Scientist: The target is a DUF3892 domain-containing protein from Paenibacillus, possibly just one domain of it, and the binder is an antibody Fv.

Target sequence: MDANRVIAVRVGPPETAEHHITHFKMESRAEMTQYEMIVYVQATPKTYYTYAGEKKTYLEIGRTVERVPYVRTHSDSTPDNNLLNLPRF

Starting design: VH: QVQLVQSGAEVKKPGASVKVSCKASGYTFTKHTLNWMRQAPGQGLEWMGWIITRDGFTKYADKFQGRVTFTLDTSISTAYMELSRLRSDDTAVYYCARMDLDTESFIYWGQGTLVTVSS VL: DVVMTQSPLSLPVTLGQPASISCRSSQSLLDSDGESDLHWYLQKPGQSPQLLIYKASNRASGVPDRFSGSGSGTDFTLKISRVEAEDVGVYYCMQSRQSSKTFGQGTKLEIK

The predicted pose of the binder on its target:
């Protein structure tokens, strides 16, 4: 059980990008909204994570072209939208 | 309008503790991180740490680890910084500031609280 | 912790003349979008610090256009094109790239 692990997401329409995620279900703590997760990720980089297969992938702050912040996975080489591959809740 | 209002000046003796309050208004208190800084007379700004106001998760600068404690009373939108085992070089103005989500910087600061440590 | 080094520490300037302040970090402040988490503050006498520039080059709301920031990664500069009397105070750079935040030592700007 890890308080820092994201295990599922709730996604709003059109559900095609990570900035459409509205809520994060955590393994061992209360679920978080996108806004709340932004605060945690901003405060402690390289702390919150998910798994893409067996690969531990950290959450980071991304920004839309309008500069609106959202939480995304840090991808070394591929934009796999790892959060969007998580189960829905 | 976001405001951070701090408690008044304090005079303490070496070895005592001080607890400075920072009352927030104009935003949802539990959705931001508050940071504490200090500034000794004639000296620069020094970061002391932060607290995530949703659940009290903290990080302290190494220099203050073991002497500083951040706490919250969310019912009155107030954060506290307590510094123990005071010594004369802890004489400083102490500030709270809110981390801004968009700029990732400190836009809103409290007015500062002078703590004087003297025998 | 990231060490932030400012120069000069004391900056006497003639009214109306330009001023320039350097800030260097011991580690890169670049994020994954290529922005640098480096910010500039002015602390006027008797006041709390106020944000001037965020993310290296963006002026905060209400900041006059005579203030500009530049640089990326580890080397940053704040410039004032024409110093005015109200610009007197201490200038700080600050990094927010790491969980632990750090400030430069400060540059005291005075009118000579």
């Amino acid at each position: 059980m890890d308080a820092n692990r994201v295990i599922a997401v709730r996604v709003g329409p059109p559900e095609t990008a990570e900035h459409h995620i509205t809520h994060f279900k955590m393994e061992s703590r209360a679920e978080m909204t996108q806004y709340e997760m932004i605060v945690y990720v901003q405060a402690t980089p390289k702390t919150y994570y998910t798994y893409a297969g067996e690969k531990k992938t950290y959450l980071e702050i991304g920004r839309t072209v309008e500069r609106v912040p959202y939480v995304r996975t840090h991808s070394d080489s591929t934009p796999d939208n790892n959060l969007l591959n998580l189960p829905r809740f | 309008q976001v405001q951070l209002v701090q408690s008044g000046a304090e005079v303490k003796k070496p070895g005592a503790s001080v607890k400075v309050s920072c009352k927030a208004s104009g935003y949802t208190f539990t959705k931001h991180t508050l940071n504490w800084m200090r500034q000794a007379p004639g000296q620069g700004l020094e970061w002391m740490g932060w607290i995530i106001t949703r659940d009290g998760f903290t990080k302290y600068a190494d220099k203050f680890q073991g002497r500083v404690t951040f706490t919250l009373d969310t019912s009155i939108s107030t954060a506290y910084m307590e510094l123990s085992r005071l010594r004369s070089d802890d004489t400083a103005v102490y500030y709270c500031a809110r981390m801004d989500l968009d700029t990732e910087s400190f836009i809103y600061w409290g007015q500062g609280t002078l703590v004087t440590v003297s025998s | 912790d990231v060490v932030m080094t400012q120069s000069p520490l004391s900056l006497p300037v003639t009214l109306g003349q330009p001023a320039s302040i350097s800030c260097r970090s011991s580690q890169s402040l670049l994020d994954s979008d290529g922005e640098s988490d480096l910010h500039w503050y002015l602390q006027k006498p008797g006041q709390s610090p106020q944000l001037l520039i965020y993310k290296a080059s963006n002026r905060a709301s209400g900041v006059p256009d005579r203030f500009s920031g530049s640089g990326s990664g580890t080397d940053f500069t704040l410039k004032i094109s024409r110093v005015e009397a109200e610009d007197v105070g201490v200038y700080y750079c600050m990094q927010s790239r790491q969980s632990s935040k750090t400030f430069g030592q400060g540059t005291k700007l005075e009118i000579k």

Where do they meet?

Colleague: The site combines a helix carrying Y35, E36, V39, Y40, Q42 and A43 with strands carrying the positively charged R63, R67 and R72. Target residues have no prefix, while H: and L: mark the binder's heavy and light chains, each numbered sequentially. All structures and outcomes here are predictions, with no measurements behind them.

Scientist: The first step is L:D33F, in CDR-L1, where the aspartate forms a salt bridge with R72. Is binding gained or reduced?

Colleague: Neither; predicted binding is about the same. The phenylalanine lies against I61, G62 and R72, so new packing may offset the lost charge pair. The starting design stays.

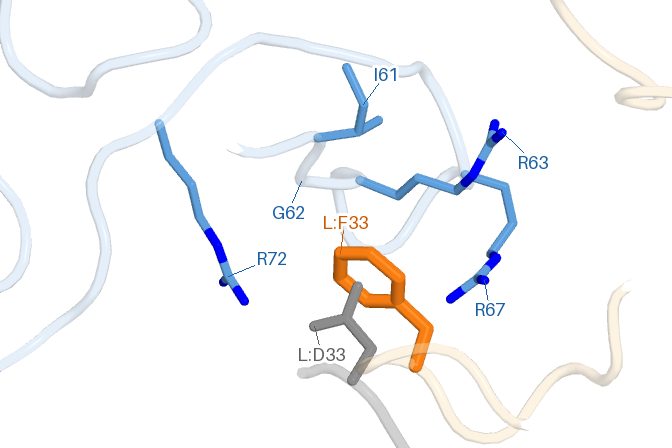
L:D33F near I61, G62, R63, R67 and R72, with the old side chain gray, the new one orange and target residues blue. These views use one predicted model apiece and draw its polar contacts as dashes; the text counts only contacts that most of the models share.

Scientist: In CDR-H3, H:D100 hydrogen-bonds to Q42 through its backbone. What consequence does H:D100G have?

Colleague: Essentially none for modelled binding, so it isn't kept. Glycine makes the same backbone bond, which suggests the aspartate side chain adds little.

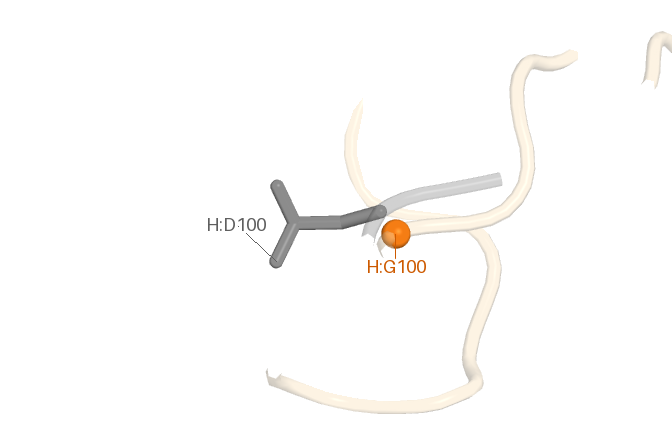
H:D100G, with no target residue close enough to be drawn.

Scientist: H:T33 in CDR-H1 grazes V39 and A43, while H:W50 in CDR-H2 rests on A43 and T44. Describe how H:T33R/H:W50S binds compared with the starting design.

Colleague: It is predicted to bind more weakly, and both substitutions are dropped. The variant can't be placed reliably, so its contacts are unknown. Arginine might crowd the helix, or serine might leave a gap, but this step can't separate them.

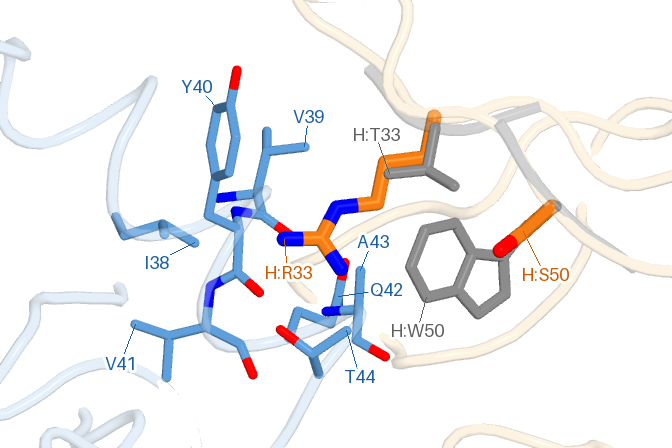
H:T33R/H:W50S laid onto the earlier design's pose, beside target residues I38 through T44.

Scientist: The backbone of H:D102, in CDR-H3, hydrogen-bonds to R63. Would H:D102Y be preferred for engaging the target?

Colleague: Yes, it is predicted to bind far better and becomes the best design so far. Tyrosine keeps the backbone bond and packs against R67, while H:L101 gains contact with Q42. The broad ring probably supplies a packing surface that the short aspartate lacks.

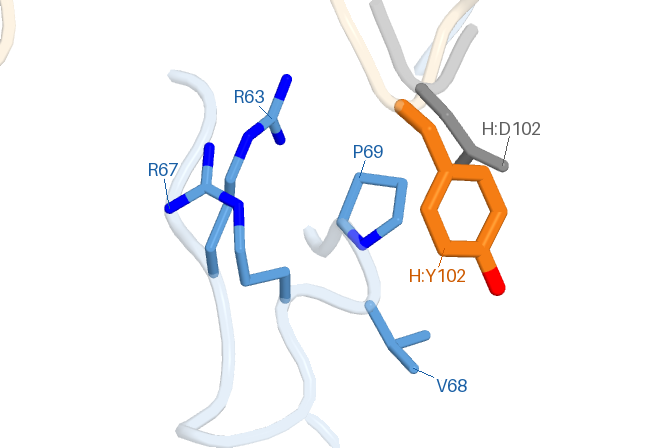
H:D102Y with target residues R63, R67, V68 and P69.

Scientist: I'm deciding whether to order H:M99Q on that background. This CDR-H3 methionine leans on Q42. Does the variant bind better or worse?

Colleague: Worse; computed binding drops, so methionine stays. Glutamine finds no lasting target contact, and H:L101 loses its packing with I38 and Q42, though it gains a backbone bond to Q42. The nonpolar methionine may help seat the loop.

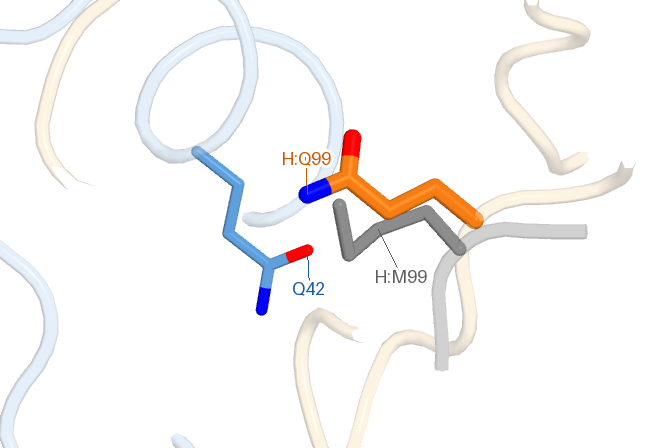
H:M99Q with target residue Q42.

Scientist: Nearby, H:L101 touches Y35, I38, V39 and Q42, and its backbone bonds to R63. Might H:L101I make this a weaker binder?

Colleague: Not weaker; stronger in the prediction, so it joins H:D102Y. Isoleucine packs against Y35 and I38, and its backbone bonds to Q42. Elsewhere, H:R54 gains a hydrogen bond to the E31 backbone and H:F57 reaches T44, while H:M99 leaves Q42. Branching closer to the backbone may favor a better-fitting loop shape.

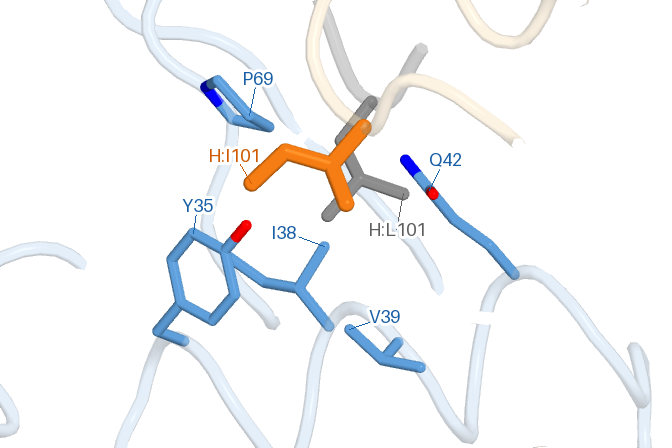
H:L101I among target residues Y35, I38, V39, Q42 and P69.

Scientist: H:Y102 now rests on P69 and keeps its backbone bond to R63. Is binding gained or reduced with the reversal, H:Y102D?

Colleague: Reduced, as modelled, so tyrosine stays. Aspartate keeps the backbone bond and even adds a salt bridge to R63, but loses P69, and several other contacts shift. Ring packing appears to be worth more here than an extra charge pair.

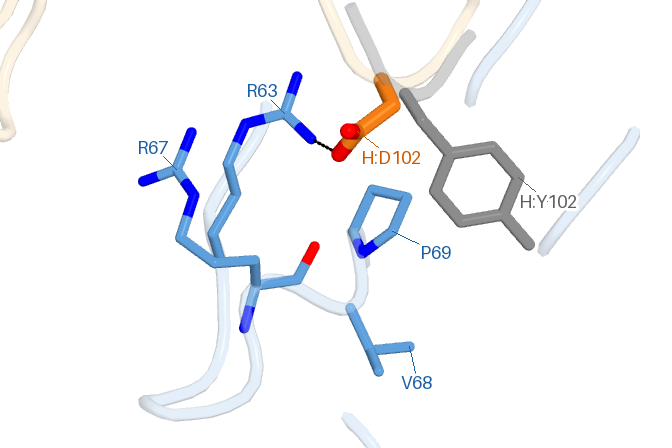
H:Y102D with target residues R63, R67, V68 and P69.

Scientist: H:F57 in CDR-H2 contacts Y40 and T44, and L:R97 in CDR-L3 just brushes P45. What does H:F57L/L:R97K do to binding?

Colleague: Predicted binding becomes stronger, and both substitutions carry forward. Leucine keeps Y40 but gives up T44, and lysine still only brushes P45. H:I52 gains contact with V39, while H:D55 loses a salt bridge to R29. These contacts don't clearly explain the gain, and neither substitution can be credited alone.

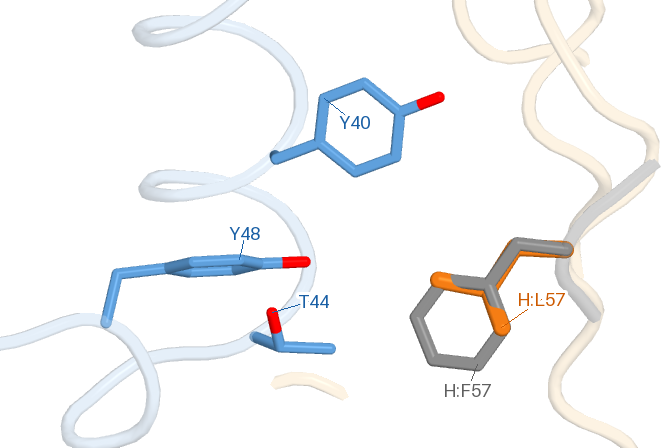
H:F57L with target residues Y40, T44 and Y48.

Scientist: H:D55 in CDR-H2 packs against Y40 and hydrogen-bonds to it. H:I101 touches Y35, I38 and P69, with a backbone bond to Q42. How does H:D55T/H:I101V compare with the best design so far?

Colleague: It is expected to bind far more weakly and is set aside. No trustworthy arrangement of the complex emerges. Threonine could disturb the Y40 bond and valine could underfill the hydrophobic patch; either or both may be responsible.

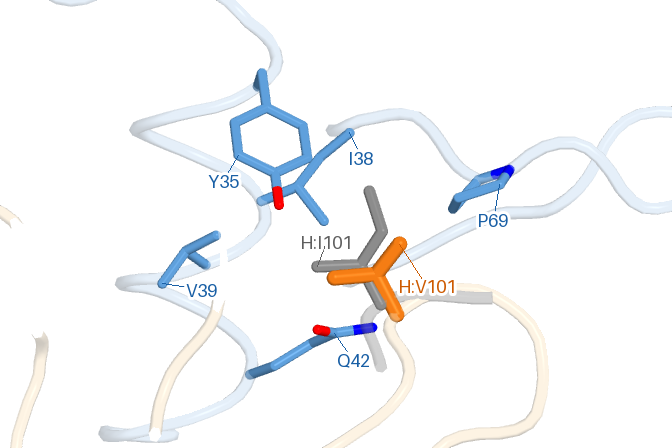
H:I101V among target residues Y35, I38, V39, Q42 and P69.

Scientist: H:W50 still covers A43 and T44. Would H:W50Y be preferred?

Colleague: No, the tryptophan version is predicted to bind better and stays. Tyrosine touches A43 and hydrogen-bonds to its backbone, but loses T44, and H:I52 loses V39. The larger ring system probably covers the end of the helix better.

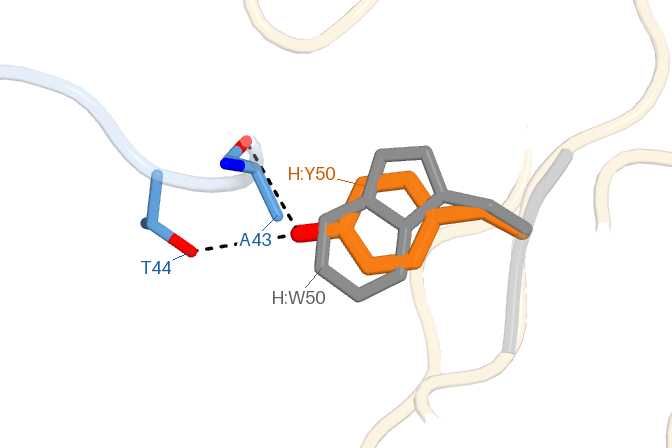
H:W50Y with target residues A43 and T44.

Scientist: I'm also considering H:I52V, in CDR-H2, where isoleucine sits against V39 and Y40. Better or worse?

Colleague: Worse; modelled binding drops, and isoleucine is retained. Valine, one carbon smaller, keeps Y40 but seems too short to reach V39.

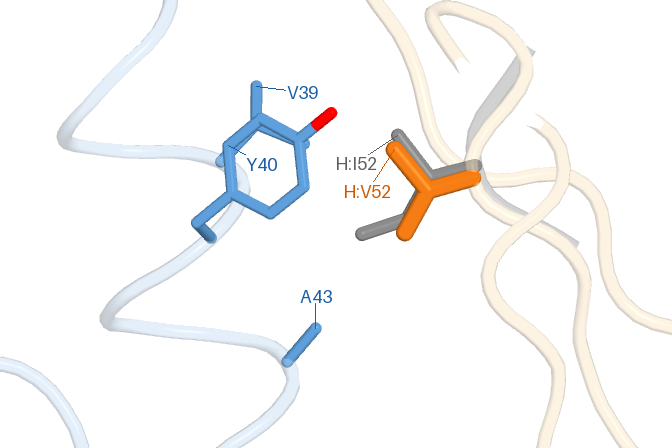
H:I52V with target residues V39, Y40 and A43.

Scientist: Returning to H:D55, with its hydrogen bond and packing at Y40, I wonder whether H:D55L weakens the binder.

Colleague: Yes, it is predicted to be far weaker, so aspartate stays. Leucine touches Y40, but its side chain can't hydrogen-bond. Both H:R54 and H:L57 lose Y40, and H:I52 trades V39 for A43. The bond may organize this whole loop around Y40.

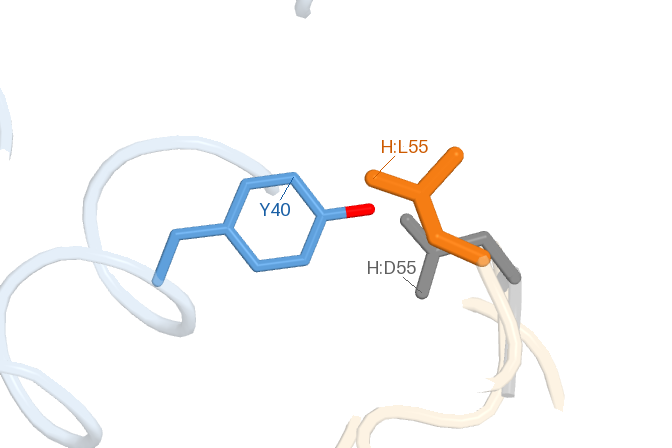
H:D55L with target residue Y40.

Scientist: H:Y102 currently lies against V68 and P69, its backbone bonded to R63. Is binding gained or reduced with H:Y102A?

Colleague: Reduced in the prediction, so tyrosine remains. Alanine preserves the backbone bond but loses the packing, and L:D33 no longer packs against R63. As with aspartate at this position, the missing ring is the likely cause.

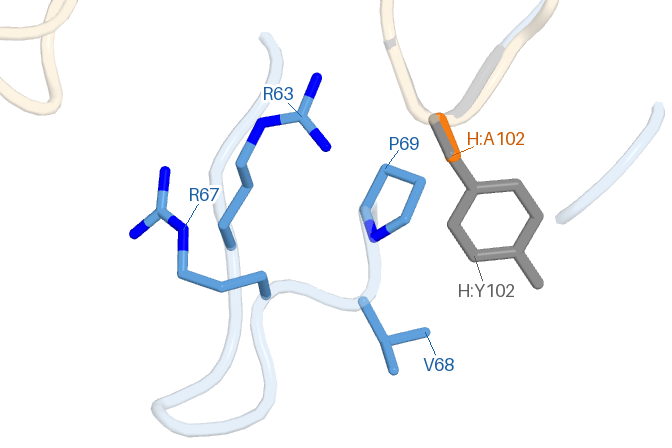
H:Y102A with target residues R63, R67, V68 and P69.

Scientist: H:T33 makes only glancing contact with V39. What consequence does H:T33V have?

Colleague: None to speak of; computed binding is about the same, and threonine stays. The similarly sized valine skims V39 and A43. H:D55 regains its salt bridge to R29, but H:R54 comes near that like charge, H:I52 loses V39 and L:D33 loses its bridge to R72. These shifts may roughly cancel.

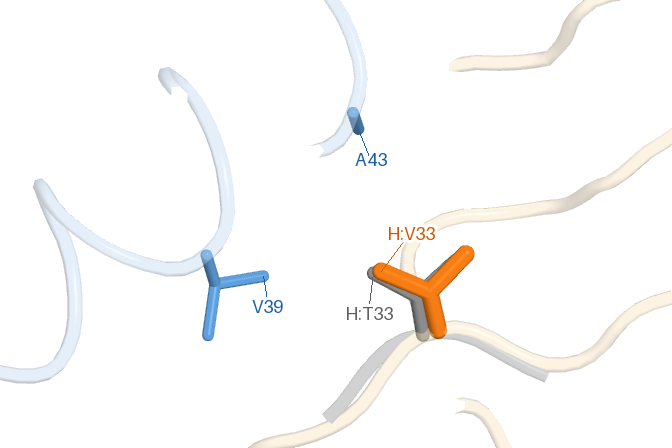
H:T33V with target residues V39 and A43.

Scientist: H:R54 in CDR-H2 forms a salt bridge with E36, bonds to the E31 backbone and lies along M32, E36 and Y40. Describe how H:R54V binds compared with the best design so far.

Colleague: It is predicted to bind more weakly and isn't kept. Valine still touches E36 and Y40, but loses M32 and both polar interactions. Although H:D55 regains R29, this acidic spot seems to need arginine's reach and charge.

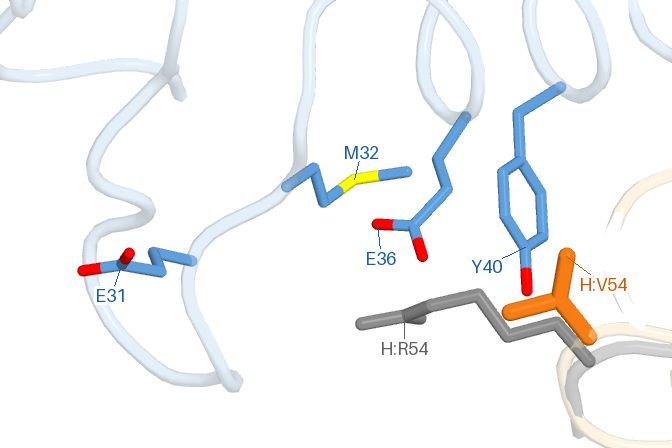
H:R54V with target residues E31, M32, E36 and Y40.

Scientist: Which design comes out best overall?

Colleague: The one carrying H:F57L/H:L101I/H:D102Y/L:R97K. It is predicted to bind far better than the start, and its interface is modelled with confidence.

Final design: VH: QVQLVQSGAEVKKPGASVKVSCKASGYTFTKHTLNWMRQAPGQGLEWMGWIITRDGLTKYADKFQGRVTFTLDTSISTAYMELSRLRSDDTAVYYCARMDIYTESFIYWGQGTLVTVSS VL: DVVMTQSPLSLPVTLGQPASISCRSSQSLLDSDGESDLHWYLQKPGQSPQLLIYKASNRASGVPDRFSGSGSGTDFTLKISRVEAEDVGVYYCMQSKQSSKTFGQGTKLEIK

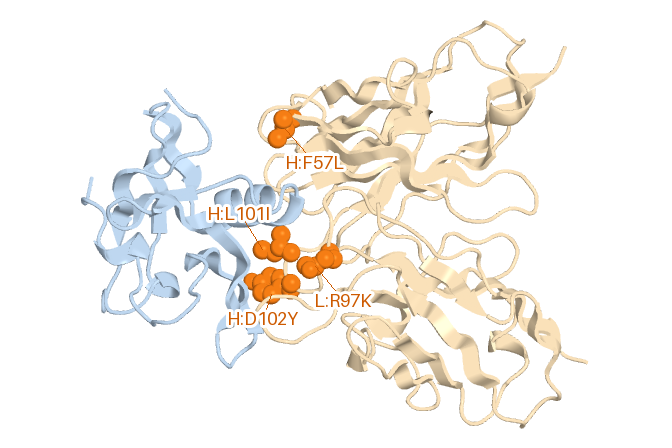
The whole final complex, with the target pale blue, the binder pale orange and side chains that differ from the start as orange spheres.

Scientist: So what does this target want from a binder?

Colleague: Along the helix, the predictions favor close nonpolar packing: tryptophan at H:50 over A43 and T44, isoleucine at H:52 against V39 and Y40, and isoleucine at H:101 against Y35 and I38. They also favor two polar anchors, arginine at H:54 for E36 and E31, and aspartate at H:55 for Y40. Leucine at H:57 sits against Y40 too, though its benefit is seen only together with lysine at L:97.

On the strands, they favor an aromatic ring at H:102, where tyrosine covers V68 and P69. The acidic H:E104, L:D33 and L:E35 pair with the target's arginines, although phenylalanine does about as well at L:33. Glycine at H:100 and valine at H:33 are likewise tolerated.

The predictions argue against shrinking H:W50, H:I52, H:R54 or H:Y102, against polar glutamine in place of H:M99, and especially against trading the hydrogen bond of H:D55 for nonpolar contact alone.